# Side chains at the interface of a minibinder and a DNA specificity domain

The target surface that the binder covers is built mostly from loops, with a short stretch of strand and one side of a helix, and it mixes aromatic, aliphatic, polar and charged side chains. It belongs to a bacterial type I restriction modification DNA specificity domain-containing protein.

Target sequence: MSSPWEQRKLGDFASKKTSKNNSLAFSETFTNSAERGVVSQLDYFDHDVTNAESIGGYYVVEPDDFVYNPRISVTAPVGPINRNRLGRTGVMSPLYTVFETDESVDKCYLEHFFRTRIWHKFMFLEGNSGARSDRFSIGDETFFEMPIACPLFEEQRAIASYLESIDSLITLHQRKLKLLKY

Starting minibinder, 71 residues: MSRHERAVDKVVEGTGKSTSEVMDYAFNLLYLKGIKEPTFDEYTATVMEAMRKFGLSESEVERFEILAKQQ

Folding the sequences together gives this model.
Amino acid sequence: MSSPWEQRKLGDFASKKTSKNNSLAFSETFTNSAERGVVSQLDYFDHDVTNAESIGGYYVVEPDDFVYNPRISVTAPVGPINRNRLGRTGVMSPLYTVFETDESVDKCYLEHFFRTRIWHKFMFLEGNSGARSDRFSIGDETFFEMPIACPLFEEQRAIASYLESIDSLITLHQRKLKLLKY
Amino acid sequence: MSRHERAVDKVVEGTGKSTSEVMDYAFNLLYLKGIKEPTFDEYTATVMEAMRKFGLSESEVERFEILAKQQ
């Protein structure tokens, strides 16, 4: 039944998105937090902190697009990759790498893959943090050569479903503990 | 954590302010300033600006500066 897991390059099924907000059609700025994922600036900050002059040069981020934030932190030693789960289009600083994926790889599976540390080895081998830098550096072409372990699509769906079930149980447990405390 | 992040973390401890929010804002602010490869001093000044934006007091901002420079 199961074949050996195929190793695919990220660029085989993903493409960098460079569409800019030149028409100013979108005004909601997103950020990518290592702890909170892709969030609206208004949800992350109590007020709009974006410079309106620069927002036309921001990348358009559609629902289910992925975002790489190169800012290094303890929980994201090469910078986090997260999926836009907001269900709406916004804009994001061009310091981030925005990419879309085709349907050959399950997006939920890929989202969980990026929550692991498996892809960090490639990043450290092909990129660098430089001395005293809080920013990880890797060229775009090299970034999209990242190897992604891709089992059969049905297996990806099964893995994704299982991991989402575990996440849901953790969330319910955390809410239960909060309710018992109050 | 970087030197800057650790210093912010110590200053915001117990204040209800988020280290991640300050650092993410500062990181994006470097872009808006056109600074791709900041010096230590440029990054320090940018984090101080971010801290003020989040309503940290001048004494808290000064404490951050001292802590960041101590390593």

All structures here are computed, and each outcome rests on a model's assessment of the interface rather than on a measurement. Each variant makes one replacement in the best design so far.

## 1. D24L

Problem: Binder D24 lies in helix 2. The starting design cannot be placed reliably on the target, so its contacts are unknown. Assess whether D24L damages predicted binding.

Solution: It does; predicted binding suffers, and D24 stays. A carboxylate gives way to a hydrophobic group, but this variant's placement is also uncertain, so contacts cannot explain the result.

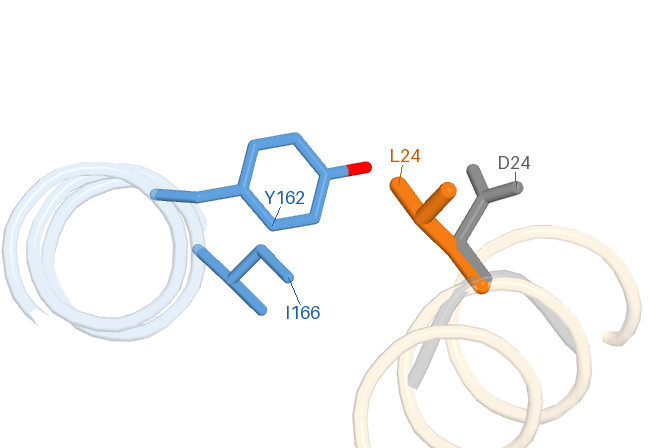
D24L, with the old binder overlaid on the new pose, shows the old side chain in gray, the new in orange, and target Y162 and I166 in blue. In every panel, a dashed line is a polar contact in that particular model; the text follows the consensus of the predictions, so the two can differ.

## 2. S20D

Problem: Binder S20, also in helix 2, likewise has no trustworthy contacts. If S20D were the only difference from the starting design, would predicted binding remain the same?

Solution: No, it is predicted to increase greatly, and S20D is carried forward. The binder now has a credible pose. D20 forms a salt bridge and a backbone hydrogen bond with target R71, and hydrogen-bonds to target S33 and the backbone of A34. These interactions probably anchor the helix, outweighing repulsion from nearby target E35.

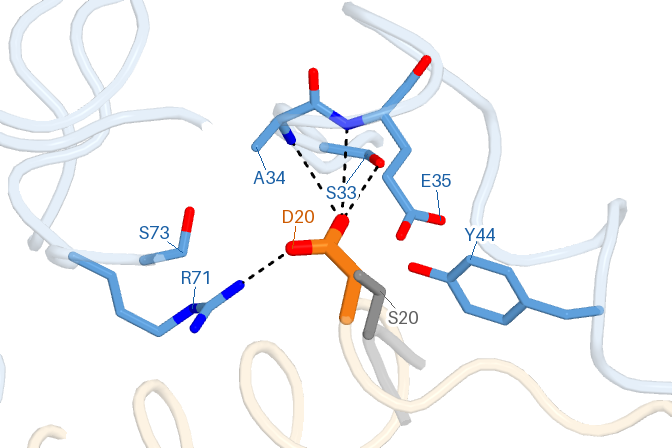
S20D is shown with target S33, A34, E35 and R71.

## 3. E21Q

Problem: Binder E21, in helix 2, forms a salt bridge with target R36 and rests against target Y44. Does the E21Q variant outperform the best design so far in predicted binding?

Solution: Yes, it is predicted to outperform it, and E21Q is kept. Q21 still lies against target Y44 and now hydrogen-bonds to its backbone. An amide can donate a hydrogen bond where a carboxylate cannot, which may more than repay the loss of the salt bridge and of binder D24's hydrogen bond to target N69.

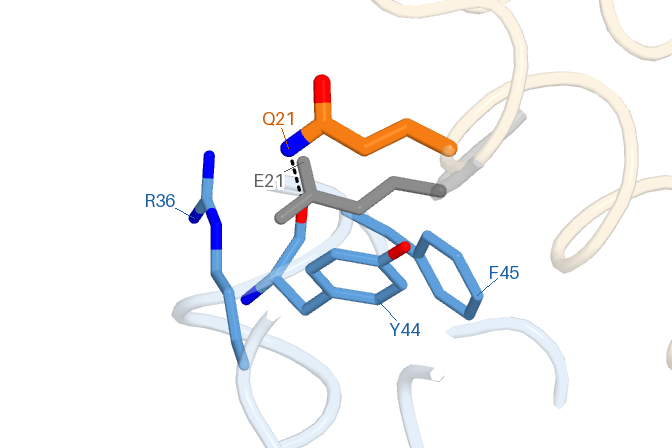
E21Q is shown with target R36, Y44 and F45.

## 4. L32Q

Problem: Binder L32, in helix 2, sits against target V49. Does L32Q disrupt the modelled association with the target?

Solution: No, modelled association is essentially unaffected, and L32 stays. Q32 only grazes target V49, T50, N51 and Y58, and binder L29 loses contact with V49. Binder K36 also ceases to sit near the like charge of target R135, which might offset the lost packing.

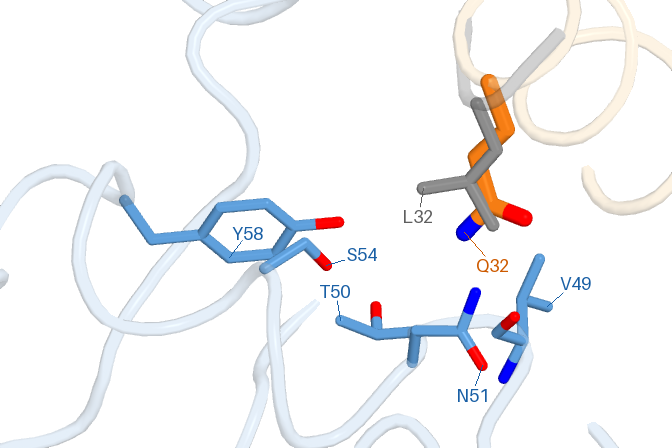
L32Q is shown with target V49, T50, N51 and Y58.

## 5. Q21H

Problem: Binder Q21 touches target Y44 and hydrogen-bonds to its backbone. Should Q21H be avoided?

Solution: Yes, predicted binding drops, so Q21 stays. H21 keeps the contact with target Y44 but not the hydrogen bond, while binder L32 gains contact with target T50. Histidine can donate hydrogen bonds, but its rigid ring probably cannot place a donor where glutamine does.

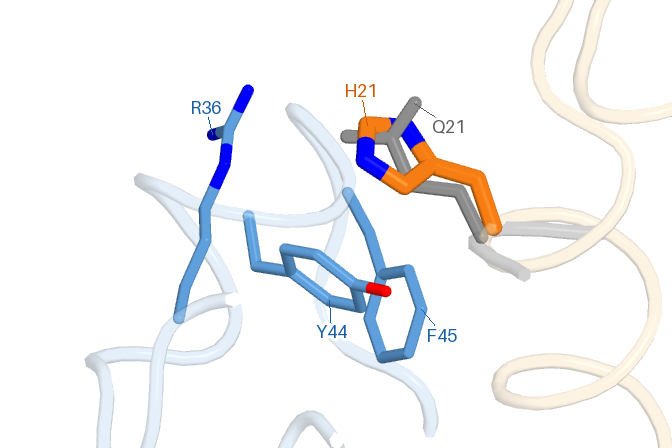
Q21H is shown with target R36, Y44 and F45.

## 6. F54L

Problem: Binder F54, in helix 3, leans on target F45. Assess whether F54L damages predicted binding.

Solution: It doesn't; predicted binding improves, and F54L joins S20D and E21Q. L54 still meets target F45. Binder K17 gains a salt bridge with target D46, and binder D20 and L32 gain contact with target E35 and T50, respectively, although binder D24 loses its hydrogen bond and packing with target Y44. The smaller side chain may let the helices settle more favorably.

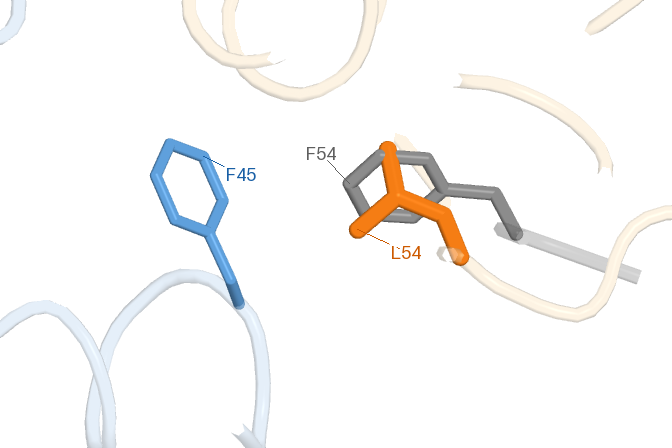
F54L is shown with target F45.

## 7. F27Y

Problem: Binder F27, in helix 2, nestles among target P70, R71, L95 and R135. If F27Y were the only change to the best design so far, would predicted binding remain the same?

Solution: No, it is expected to decrease, and F27 stays. Y27 keeps target P70, R71 and L95 but trades R135 for Y96. The added hydroxyl may be costly to bury against this largely nonpolar patch, despite new hydrogen bonds from binder D20 to the target A34 backbone and from binder D24 to target T31.

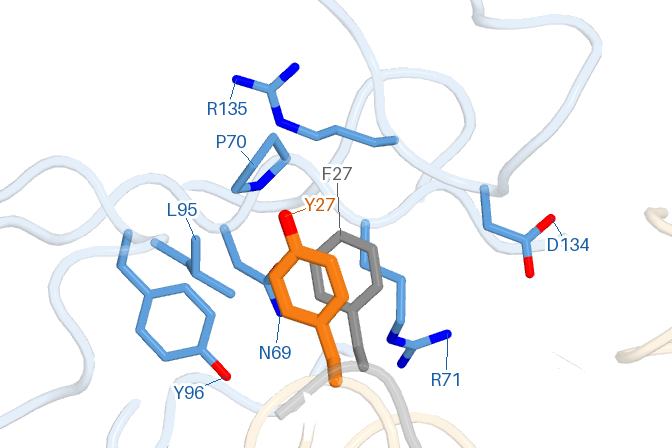
F27Y is shown with target P70, R71, L95, Y96 and R135.

## 8. N28K

Problem: Binder N28, in helix 2, contacts target V49 and hydrogen-bonds to target Y96. Does the N28K variant outperform the best design so far in predicted binding?

Solution: No, it is predicted to underperform by a wide margin, and N28 stays. K28 still hydrogen-bonds to target Y96 but lies against F45 instead of V49. Binder L32 and Y43 lose contact with target T50 and S133, respectively. A long, charged side chain probably fits poorly here and disturbs the wider interface.

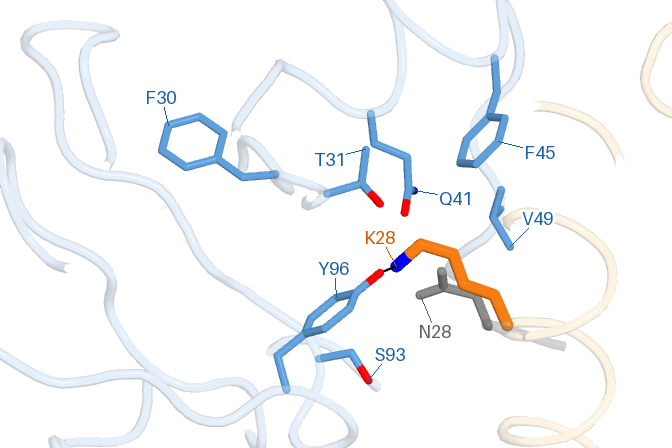
N28K is shown with target F45, V49 and Y96.

## 9. L54M

Problem: Binder L54 rests on target F45. Does L54M disrupt the modelled association?

Solution: No, modelled association is about the same, and L54 stays. M54 only brushes target F45 and H47. Binder D24 regains its interactions with target Y44 and binder F27 reaches target D134, while binder D20 loses its packing against target E35. Since leucine and methionine fare alike, shedding the bulky ring may matter more than close contact with F45.

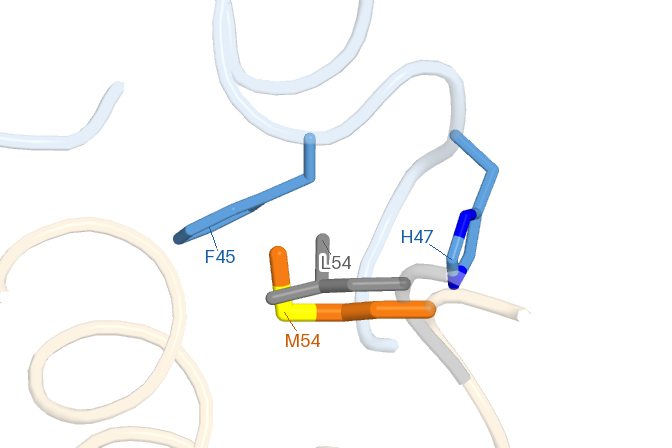
L54M is shown with target F45 and H47.

## 10. Q21V

Problem: Binder Q21 lies along target Y44, hydrogen-bonded to its backbone. Should Q21V, which brings a short, branched side chain, be avoided?

Solution: Yes, predicted binding drops sharply, and Q21 stays. V21 contacts target Y44 and F45 without the hydrogen bond, and the binder shifts position. Binder S18 and D20 gain contacts, but binder S2, E5 and K17 lose their links to target D134, S73 and D46, respectively. The glutamine's hydrogen bond may help hold the binder in register.

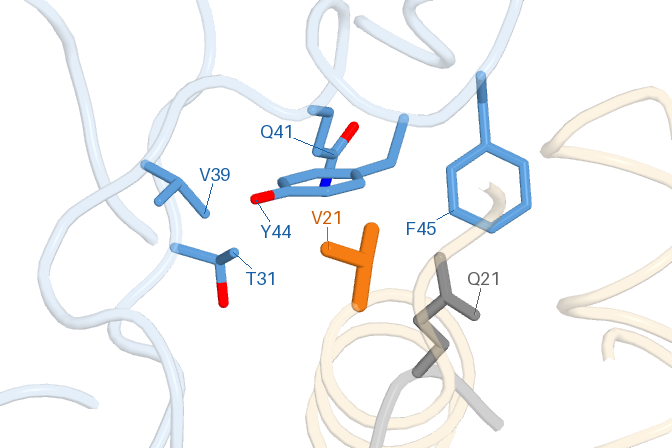
Q21V is shown with target Y44 and F45.

## 11. Y43H

Problem: Binder Y43, in helix 3, lies against target S133 and D134 and hydrogen-bonds to D134. Assess whether Y43H damages predicted binding.

Solution: It does; predicted binding suffers, and Y43 stays. H43 scarcely reaches target D134, and binder S2 also loses its hydrogen bond to that residue. Histidine is probably too short to span the gap that tyrosine bridges.

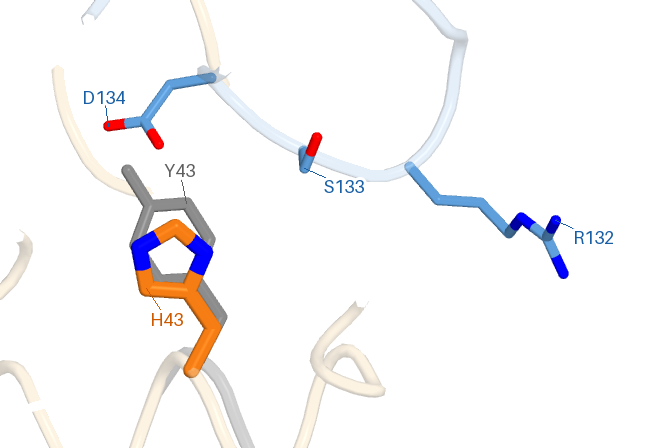
Y43H is shown with target R132, S133 and D134.

## 12. Q21F

Problem: Binder Q21 both packs against target Y44 and bonds to its backbone. If Q21F were the only change, would predicted binding remain the same?

Solution: No, it is predicted to fall steeply, and Q21 stays. F21 contacts target T31, Y44 and F45, but its ring cannot supply the hydrogen bond. Binder D20 and Y25 gain hydrogen bonds to the target backbone, while binder K17, D24 and Y25 lose interactions with target D46, F45 and H47, respectively. Extra nonpolar contact appears to be no substitute for the amide.

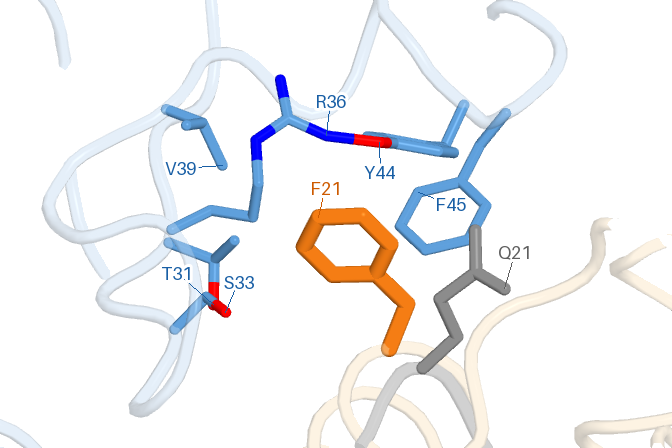
Q21F is shown with target T31, Y44 and F45.

## 13. K36T

Problem: Binder K36, in a loop, makes only glancing contact with target S133 and R135. Does the K36T variant outperform the best design so far in predicted binding?

Solution: No, they are predicted to perform alike, and K36 stays. T36 skims the same residues, suggesting that this position is too peripheral for its charge to matter much.

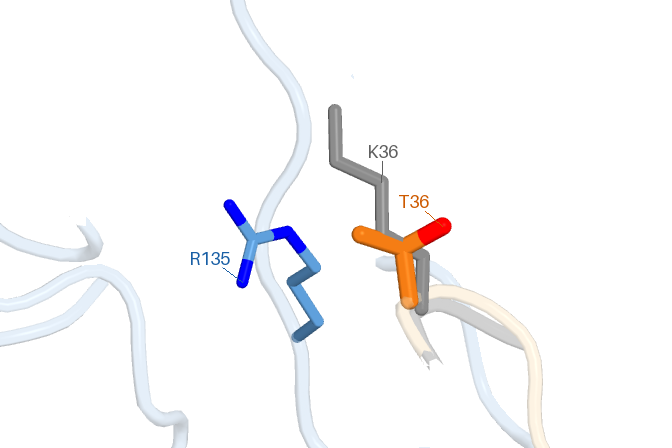
K36T is shown with target R135.

## 14. S2K

Problem: Binder S2, in the N-terminal loop, hydrogen-bonds to target D134. Does S2K disrupt the modelled association?

Solution: Yes, modelled association weakens, and S2 stays. K2 forms no salt bridge with target D134 and merely grazes it, along with I72, S73 and V74. Binder E5 replaces M1 against target V74. A short, well-placed hydroxyl seems more useful here than an opposite charge on a long, flexible chain.

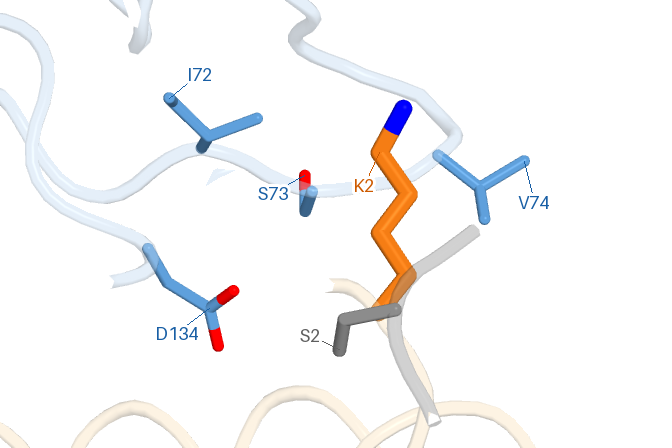
S2K is shown with target I72, S73, V74 and D134.

## 15. Y31F

Problem: Binder Y31, in helix 2, covers target P94 and L95. Should Y31F be avoided?

Solution: Not necessarily; it is predicted to be neutral, and Y31 stays. F31 covers the same residues, so the ring probably supplies the contact with little help from the hydroxyl.

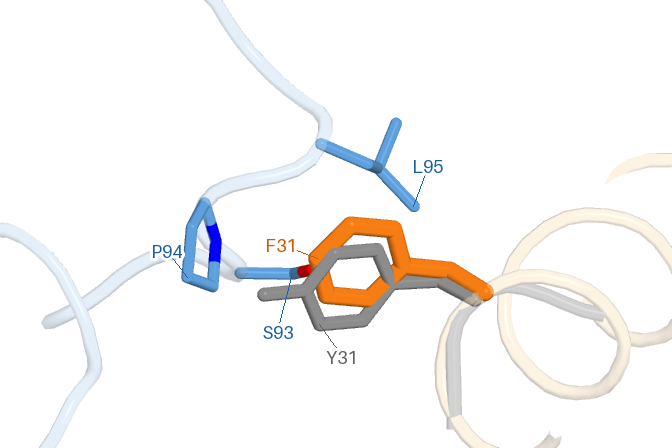
Y31F is shown with target S93, P94 and L95.

## What this target wants from a binder

The best design overall carries S20D, E21Q and F54L. It ranks far above the start in predicted binding, and its interface is modelled with confidence.

Final sequence: MSRHERAVDKVVEGTGKSTDQVMDYAFNLLYLKGIKEPTFDEYTATVMEAMRKLGLSESEVERFEILAKQQ

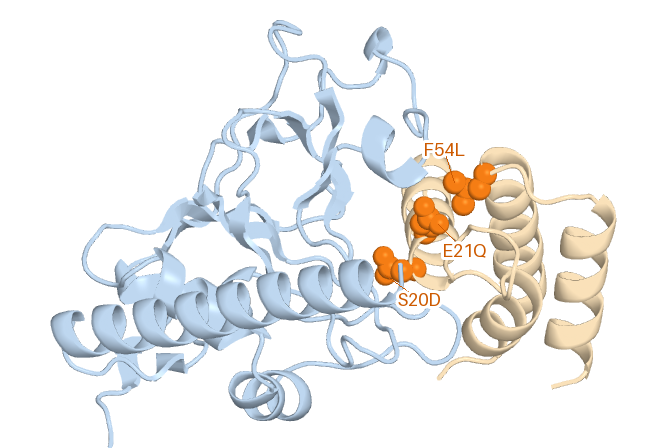
The whole final complex shows the target in pale blue, the binder in pale orange, and the side chains that differ from the start as orange spheres.

The predictions favor an interface carried by binder helix 2, with carefully placed polar groups: aspartate at 20 for target R71 and S33, glutamine at 21 for the target Y44 backbone, and compact asparagine at 28 for target V49 and Y96. Binder D24 also engages target R71 and N69, although its only replacement is assessed without a reliable pose. Phenylalanine at 27 suits the patch around target P70 and L95, and either phenylalanine or tyrosine at 31 suits target P94 and L95.

Outside that helix, the predictions favor binder Y43 and S2, whose hydroxyls can reach target D134, and leucine or methionine over phenylalanine at binder position 54, beside target F45. Binder positions 32 and 36 tolerate the polar replacements tried.

In the binder, the predictions weigh most heavily against serine at 20, valine or phenylalanine at 21, and lysine at 28. They also disfavor glutamate or histidine at 21, leucine at 24, tyrosine at 27, histidine at 43 and lysine at 2.